Student: Which surface of the target does this nanobody cover?

Tutor: A largely aromatic and hydrophobic patch of strands and loops on a cysteine-rich CPCC domain-containing protein from Deinococcus. The structures here are models, so every effect on binding is a prediction, not a measurement.

Student: Here are the sequences, each numbered sequentially.

Target: MTEEEKRACRVCGLLDPPPYFPYGEDGFSWDFDICDCCGVMHGYEDITVEGARAYRQQWLAAGGVWQHPSSQPPPEQWDLQQQLSHIPTPFK

Starting nanobody: QVQLQESGGGLVQPGGSLRLSCAASGDISGALVSGWYRQSPGKQRELVATILDTGITAHVYSVKGRFTISRENAKNAWYLQMNSLKPEDTGVYYCHAVWTARDQSWGQGTQVTVSS

The two are predicted to dock like this:
Amino acid sequence: MTEEEKRACRVCGLLDPPPYFPYGEDGFSWDFDICDCCGVMHGYEDITVEGARAYRQQWLAAGGVWQHPSSQPPPEQWDLQQQLSHIPTPFK
Amino acid sequence: QVQLQESGGGLVQPGGSLRLSCAASGDISGALVSGWYRQSPGKQRELVATILDTGITAHVYSVKGRFTISRENAKNAWYLQMNSLKPEDTGVYYCHAVWTARDQSWGQGTQVTVSS
């Protein structure tokens, strides 16, 4: 898994700034933080591929809305499809 | 603040079994995540297994098929059944719980030694 893939929320693809990895270097050291974009708790809903995909489907069906813009606002030129492209391949 | 205490560690021969228990000082039904971590000599603390309030579990590859996590909300406890133990499983085992993203509790650790 690349460093960019390690920085990515497994649900929505939001990238944490270096050197932060929401699932740790090993992929199993979850930080239990809430993703500001999709609202998933890292280490809870997304501990399985099936869980990550189910949460994503629900979030997208609700419109794919940025959940916590006061905590972290969307980038100026935010594009949902570009962000989803960052999801690591096993979790797509 | 809920306090966690591990028990069930000890010295065991390779191929043997141990059952670790984590006892909580209060109600665990609201804990979203319950887990076991271990720290081997000279290494960083690592996840062993986790169980969610929903019953979903995850185990790291090195223990899959040998270790089983379980949780009993009525007893305010969760457990790690460790079978087919290997010397590389030696370490201090810590129980852990997450109540919210910022509210976590750790046990003090119990020593597991697998040696002939």
């Amino acid at each position: 898994m690349t460093e960019e893939e390690k920085r990515a929320c497994r649900v929505c693809g939001l990238l944490d700034p270096p050197p932060y990895f929401p699932y740790g270097e090993d992929g199993f050291s979850w930080d239990f933080d809430i993703c500001d974009c999709c609202g998933v708790m890292h280490g809870y809903e997304d501990i399985t591929v099936e869980g990550a995909r189910a949460y994503r489907q629900q979030w997208l069906a609700a419109g794919g809305v940025w959940q916590h813009p006061s905590s972290q606002p969307p980038p100026e030129q935010w594009d949902l499809q570009q962000q989803l492209s960052h999801i690591p391949t096993p979790f797509k | 603040q809920v306090q966690l205490q591990e028990s069930g560690g000890g010295l065991v021969q390779p191929g043997g079994s141990l059952r670790l228990s984590c006892a909580a000082s209060g109600d665990i039904s609201g804990a979203l995540v319950s887990g076991w971590y271990r720290q081997s000599p000279g290494k960083q603390r690592e996840l062993v297994a986790t169980i969610l309030d929903t019953g979903i579990t995850a185990h790291v590859y090195s223990v899959k098929g040998r270790f089983t996590i379980s949780r009993e909300n009525a007893k305010n406890a969760w457990y790690l059944q460790m079978n087919s133990l290997k010397p590389e499983d030696t370490g201090v085992y810590y129980c852990h719980a997450v109540w919210t993203a910022r509210d976590q509790s750790w046990g003090q650790g119990t020593q597991v030694t697998v040696s002939s």

What about V33H with T50N? Nanobody Val33 in CDR1 rests on target Phe32 and Tyr44, and Thr50 in CDR2 on target Trp30.

Tutor: The pair is predicted to weaken binding greatly, leaving no reliable pose. More polar side chains probably suit these aromatic rings poorly.

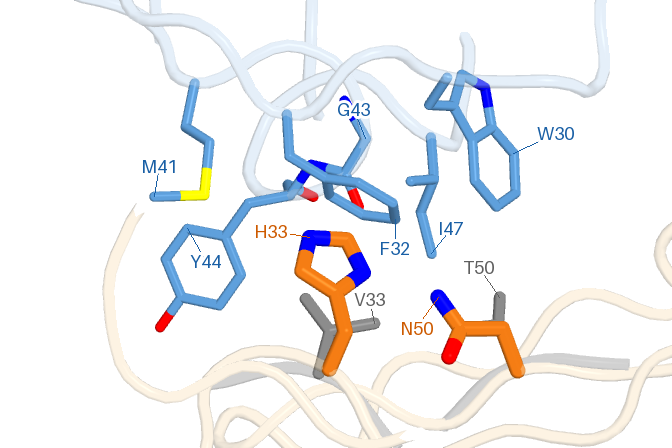
V33H and T50N near target Trp30, Phe32 and Tyr44, with old side chains gray, new ones orange and target residues blue. Only one of the repeated predictions is pictured each time, with dashes for its possible hydrogen bonds; the text follows the consensus of the predictions, so the two can differ.

Student: And W99V with T100S, in CDR3? Trp99 has no steady contact, and Thr100 grazes target Met41.

Tutor: Predicted binding is essentially unchanged. Val99 makes no steady contact either, and Ser100 still grazes Met41, so neither position seems to contribute much.

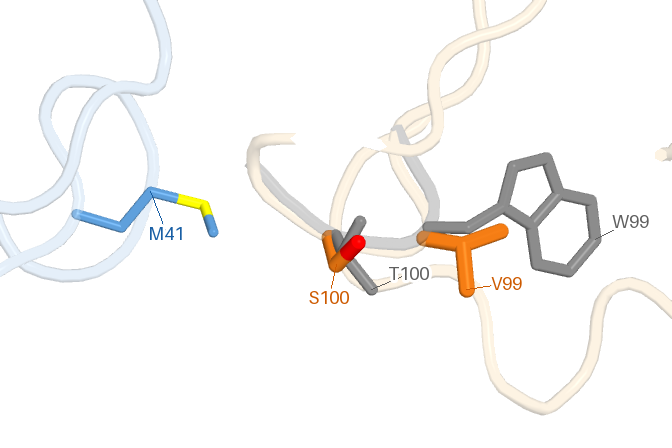
W99V and T100S with target Met41.

Student: What does L32P do? This CDR1 leucine lies against target Met41 and Tyr44.

Tutor: It is predicted to impair binding severely, and the pose becomes uncertain. Proline lacks leucine's reach and constrains the backbone, so it may both remove packing and distort the loop.

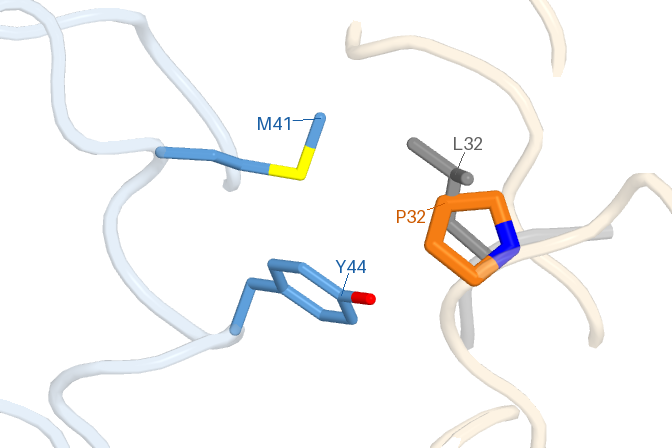
L32P with target Met41 and Tyr44.

Student: How about V33M with V98S? Both valines touch target Phe32, and Val33 also meets Tyr44.

Tutor: This mutant is predicted to bind far more weakly, with no dependable pose. Methionine may be too long, or serine may take away hydrophobic cover from Phe32.

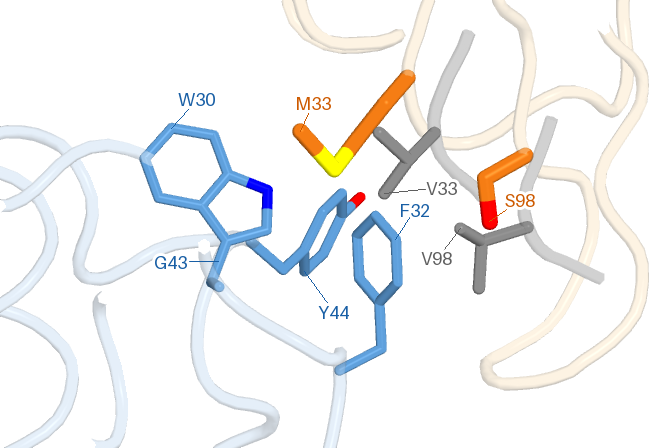
V33M and V98S near target Phe32 and Tyr44.

Student: What of L52M, I56V and A101Q? In CDR2, Leu52 contacts target Tyr44 and Ile47, and Ile56 contacts Ile47. Ala101 in CDR3 skims target Phe32 and Met41.

Tutor: Together they are predicted to diminish binding sharply, and no clear pose emerges. The CDR2 changes could loosen the fit around Ile47, though the polar glutamine may also matter.

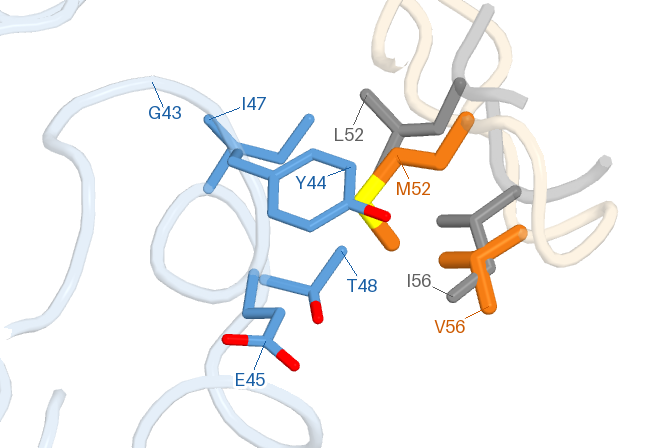
L52M and I56V near target Tyr44 and Ile47.

Student: And L32Y, D53L and A58S? Leu32 touches target Met41 and Tyr44, Asp53 packs against and hydrogen-bonds to Tyr44, and Ala58 brushes target Ile47.

Tutor: They are predicted to weaken binding drastically, without a trustworthy pose. Leucine's side chain cannot replace that hydrogen bond, and tyrosine may crowd the site.

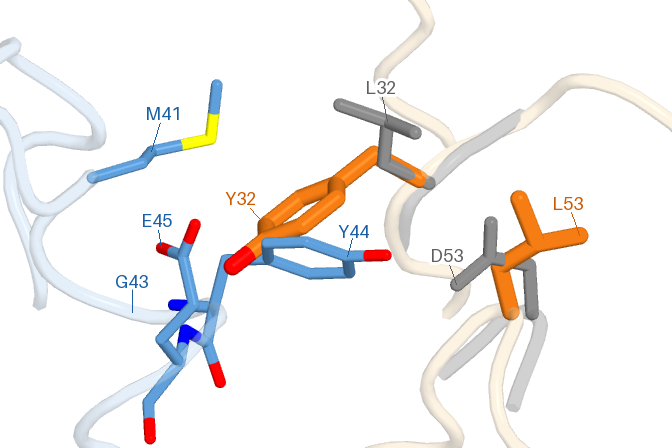
L32Y and D53L near target Met41 and Tyr44.

Student: What happens with T57Y, A101F and Q104I? Thr57 has no steady contact. Ala101 skims target Phe32 and Met41, and Gln104 skims target Asp31 and Phe32.

Tutor: The combination is predicted to strengthen binding and becomes the working design. None of the new residues touches the target steadily. Nanobody Ala58 now rests on target Phe28, while Leu32 loses Met41. The binder may sit a little differently, but these contacts don't clearly explain the gain.

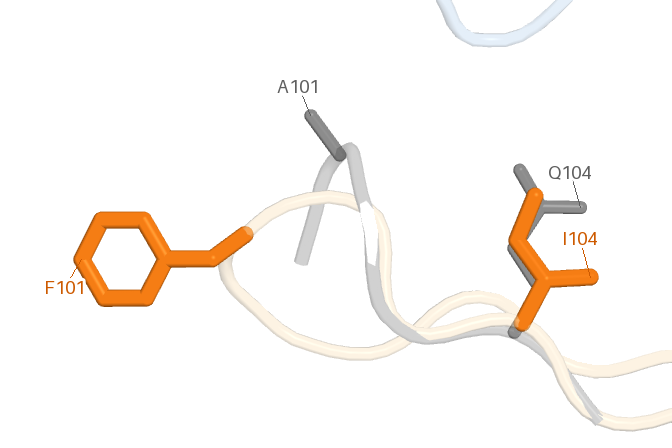
A101F and Q104I, with no target residue close enough to draw.

Student: From there, what about V33I, R102K and I104Q? Val33 touches target Phe32 and Tyr44, Arg102 forms a salt bridge with target Asp33, and Ile104 has no steady partner.

Tutor: The mutant is predicted to bind much more weakly. Ile33 keeps both rings, Lys102 keeps the salt bridge and Gln104 grazes Phe32, but nanobody Ala58 loses Phe28. Isoleucine's extra bulk might shift the binder, though so small a change in contacts hardly explains the drop.

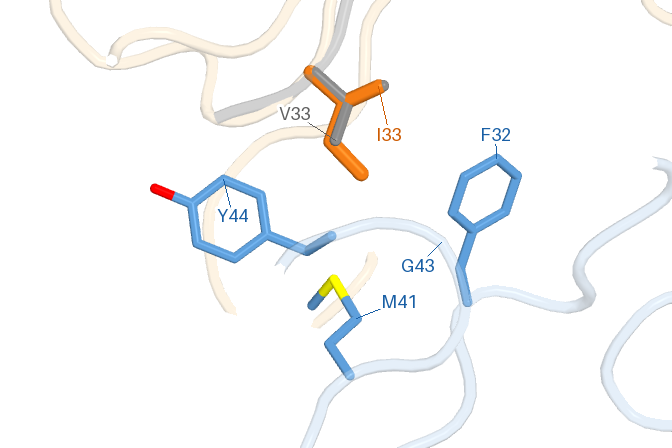
V33I near target Phe32 and Tyr44.

Student: And Y57T with F101P? Neither old residue holds a steady contact.

Tutor: These are predicted to impair binding. Pro101 settles against target Ile34 and Met41, and Thr57 brushes target Ile47, but Ala58 again loses Phe28. Tyr57 may help position CDR2 indirectly.

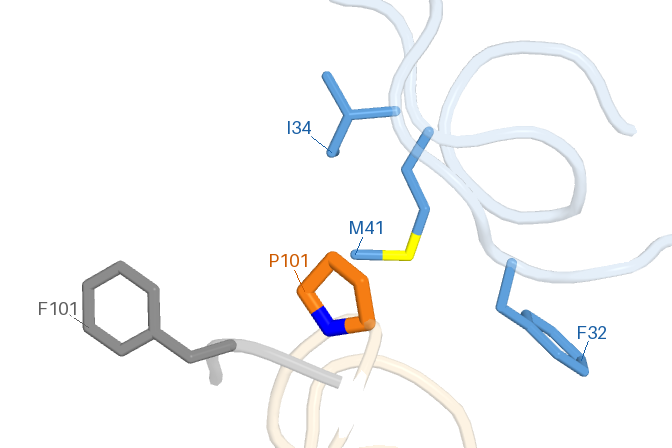
F101P near target Phe32, Ile34 and Met41.

Student: How do V33W, L52A and A58I fare? Val33 meets target Phe32 and Tyr44, Leu52 meets Tyr44 and Ile47, and Ala58 meets Phe28.

Tutor: They are predicted to diminish binding heavily, and the model finds no settled pose. Two small residues grow while a larger one shrinks, plausibly creating both crowding and a gap.

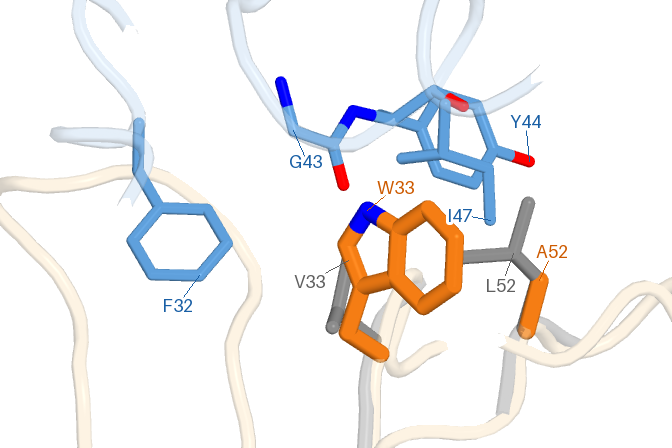
V33W and L52A near target Phe32, Tyr44 and Ile47.

Student: What about V33Q, L52S and H59M? Val33 and Leu52 share target Tyr44 and touch Phe32 and Ile47 respectively, while His59 grazes target Phe28.

Tutor: This set is predicted to weaken binding greatly, and its placement is unreliable. Two hydrophobic partners of Tyr44 turn polar, which probably undermines the packing there.

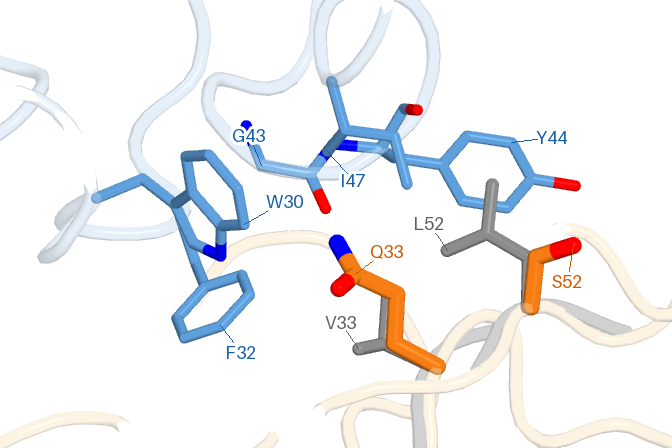
V33Q and L52S near target Phe32, Tyr44 and Ile47.

Student: And A31T, V33I and W99I? Of these, only Val33 makes steady contacts, with target Phe32 and Tyr44.

Tutor: The result is predicted to bind far more weakly, with no convincing pose. Both mutants containing Ile33 fare badly, suggesting little spare room there, although neither isolates it.

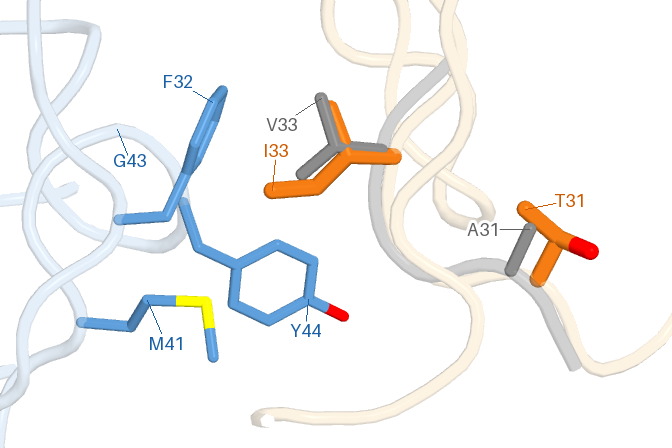
V33I and A31T near target Phe32 and Tyr44.

Student: What do V98L and F101P do together? Val98 touches target Phe32, and Phe101 has no steady contact.

Tutor: They are predicted to boost binding, and both enter the working design. Leu98 keeps Phe32 and reaches target Met41, which Pro101 also contacts. Better hydrophobic cover of Met41 is a plausible reason. Proline also appeared in the weaker Y57T mutant, so it can't take the credit alone.

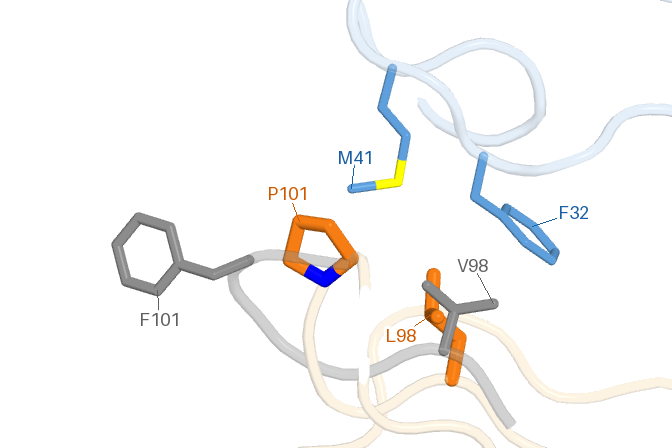
V98L and F101P with target Phe32 and Met41.

Student: What about T50D, T54L and A58M? Thr50 now just brushes target Trp30 and Ile47, Thr54 brushes Tyr44, and Ala58 rests on Phe28.

Tutor: These are predicted to impair binding severely, leaving the pose unresolved. Aspartate would bring a charge beside nonpolar groups, and the two larger side chains may not fit.

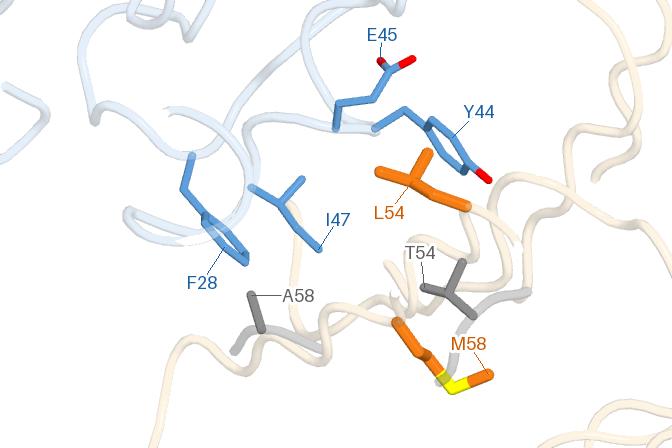
T54L and A58M near target Phe28, Tyr44 and Ile47.

Student: And L32V, H59Y and P101K? Leu32 contacts target Tyr44, His59 grazes Phe28, and Pro101 contacts Met41.

Tutor: That mutant is predicted to bind much more weakly, and no reliable pose remains. Valine may fall short of Tyr44, while lysine puts a charge near hydrophobic Met41.

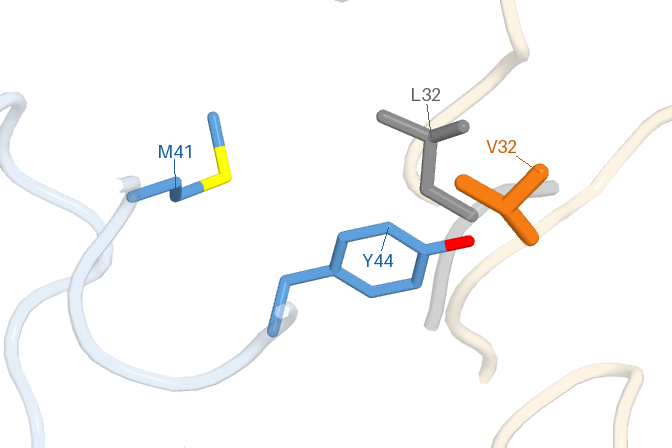
L32V with target Met41 and Tyr44.

Student: How about L52I with Y57F? Leu52 lies against target Tyr44 and Ile47, and Tyr57 now skims target Ile47 and Thr48.

Tutor: Predicted binding stays about level, so neither is kept. Ile52 retains Tyr44 but loses Ile47, and Phe57 skims the same pair. Nanobody Thr50 picks up Ile47 and Ile56 picks up Thr48, perhaps compensating.

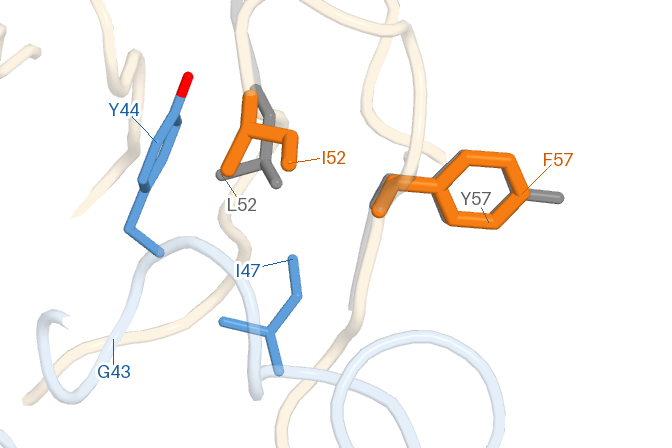
L52I and Y57F near target Tyr44 and Ile47.

Student: And Y57F alone, where the tyrosine skims target Ile47 and Thr48?

Tutor: There is no appreciable change in predicted binding, and tyrosine stays. Phenylalanine makes the same light contacts, so the hydroxyl seems dispensable.

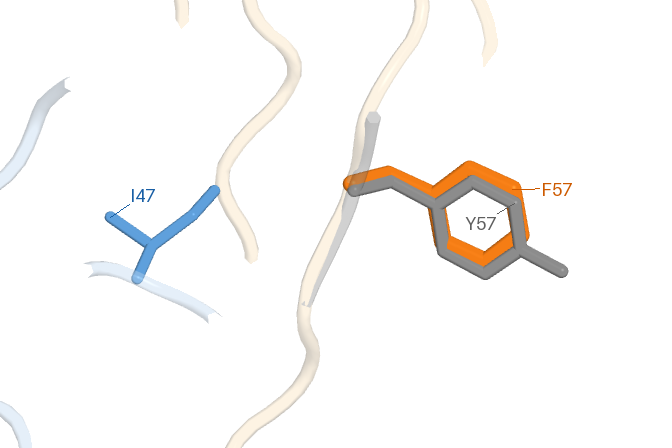
Y57F with target Ile47.

Student: What about I104Q alone? Ile104 now lies against target Phe32.

Tutor: It is predicted to improve binding and joins the working design. Gln104 only grazes Phe32, while nanobody Pro101 gains target Ile34. Perhaps CDR3 settles more favorably. The earlier failure involving I104Q may therefore reflect its companion mutations or the different CDR3 around it.

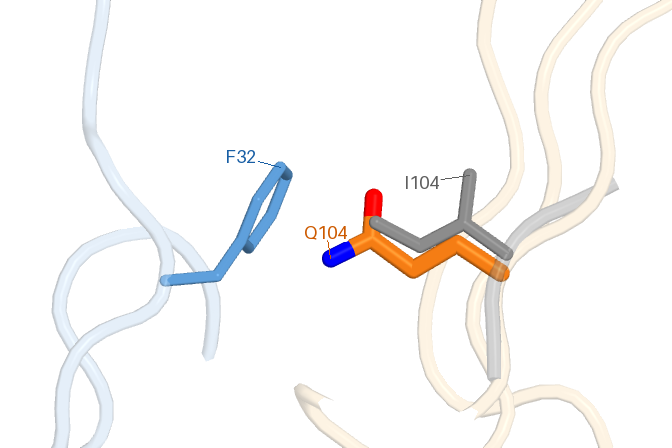
I104Q with target Phe32.

Student: Which design comes out best overall?

Tutor: That one, carrying T57Y, V98L and A101P relative to the start. It is predicted to bind far more tightly than the starting nanobody, with a confidently modeled interface.

Final nanobody: QVQLQESGGGLVQPGGSLRLSCAASGDISGALVSGWYRQSPGKQRELVATILDTGIYAHVYSVKGRFTISRENAKNAWYLQMNSLKPEDTGVYYCHALWTPRDQSWGQGTQVTVSS

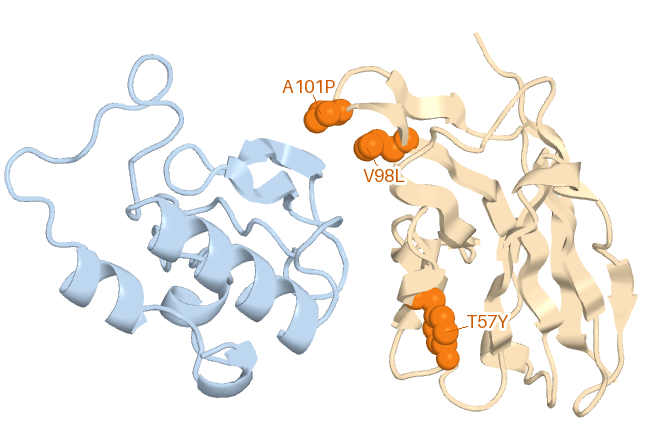
The final complex, with the target pale blue, the nanobody pale orange and side chains that differ from the start as orange spheres.

Student: So what does this target want from a binder?

Tutor: The predictions favor closely fitted hydrophobic side chains. Nanobody Leu32, Val33 and Leu52 surround target Tyr44, with Asp53 supplying a hydrogen bond. Val33, His96 and Leu98 cover target Phe32, and Leu98 and Pro101 cover Met41, with the proline also reaching Ile34. Leu52 and Ile56 hold target Ile47. Framework Leu47 and Val60, along with Thr50 and small Ala58, cover target Phe28 and Trp30.

At the nanobody's margins, the models favor glutamine over isoleucine at 104 and accept either tyrosine or phenylalanine at 57. Positions 99 and 100 appear tolerant, as does isoleucine at 52.

They argue against proline at 32, replacing Val33, enlarging Ala58, or adding polar or charged groups against the hydrophobic patch. Apart from L32P, those warnings rest on combined mutations, so the blame for any one remains an inference.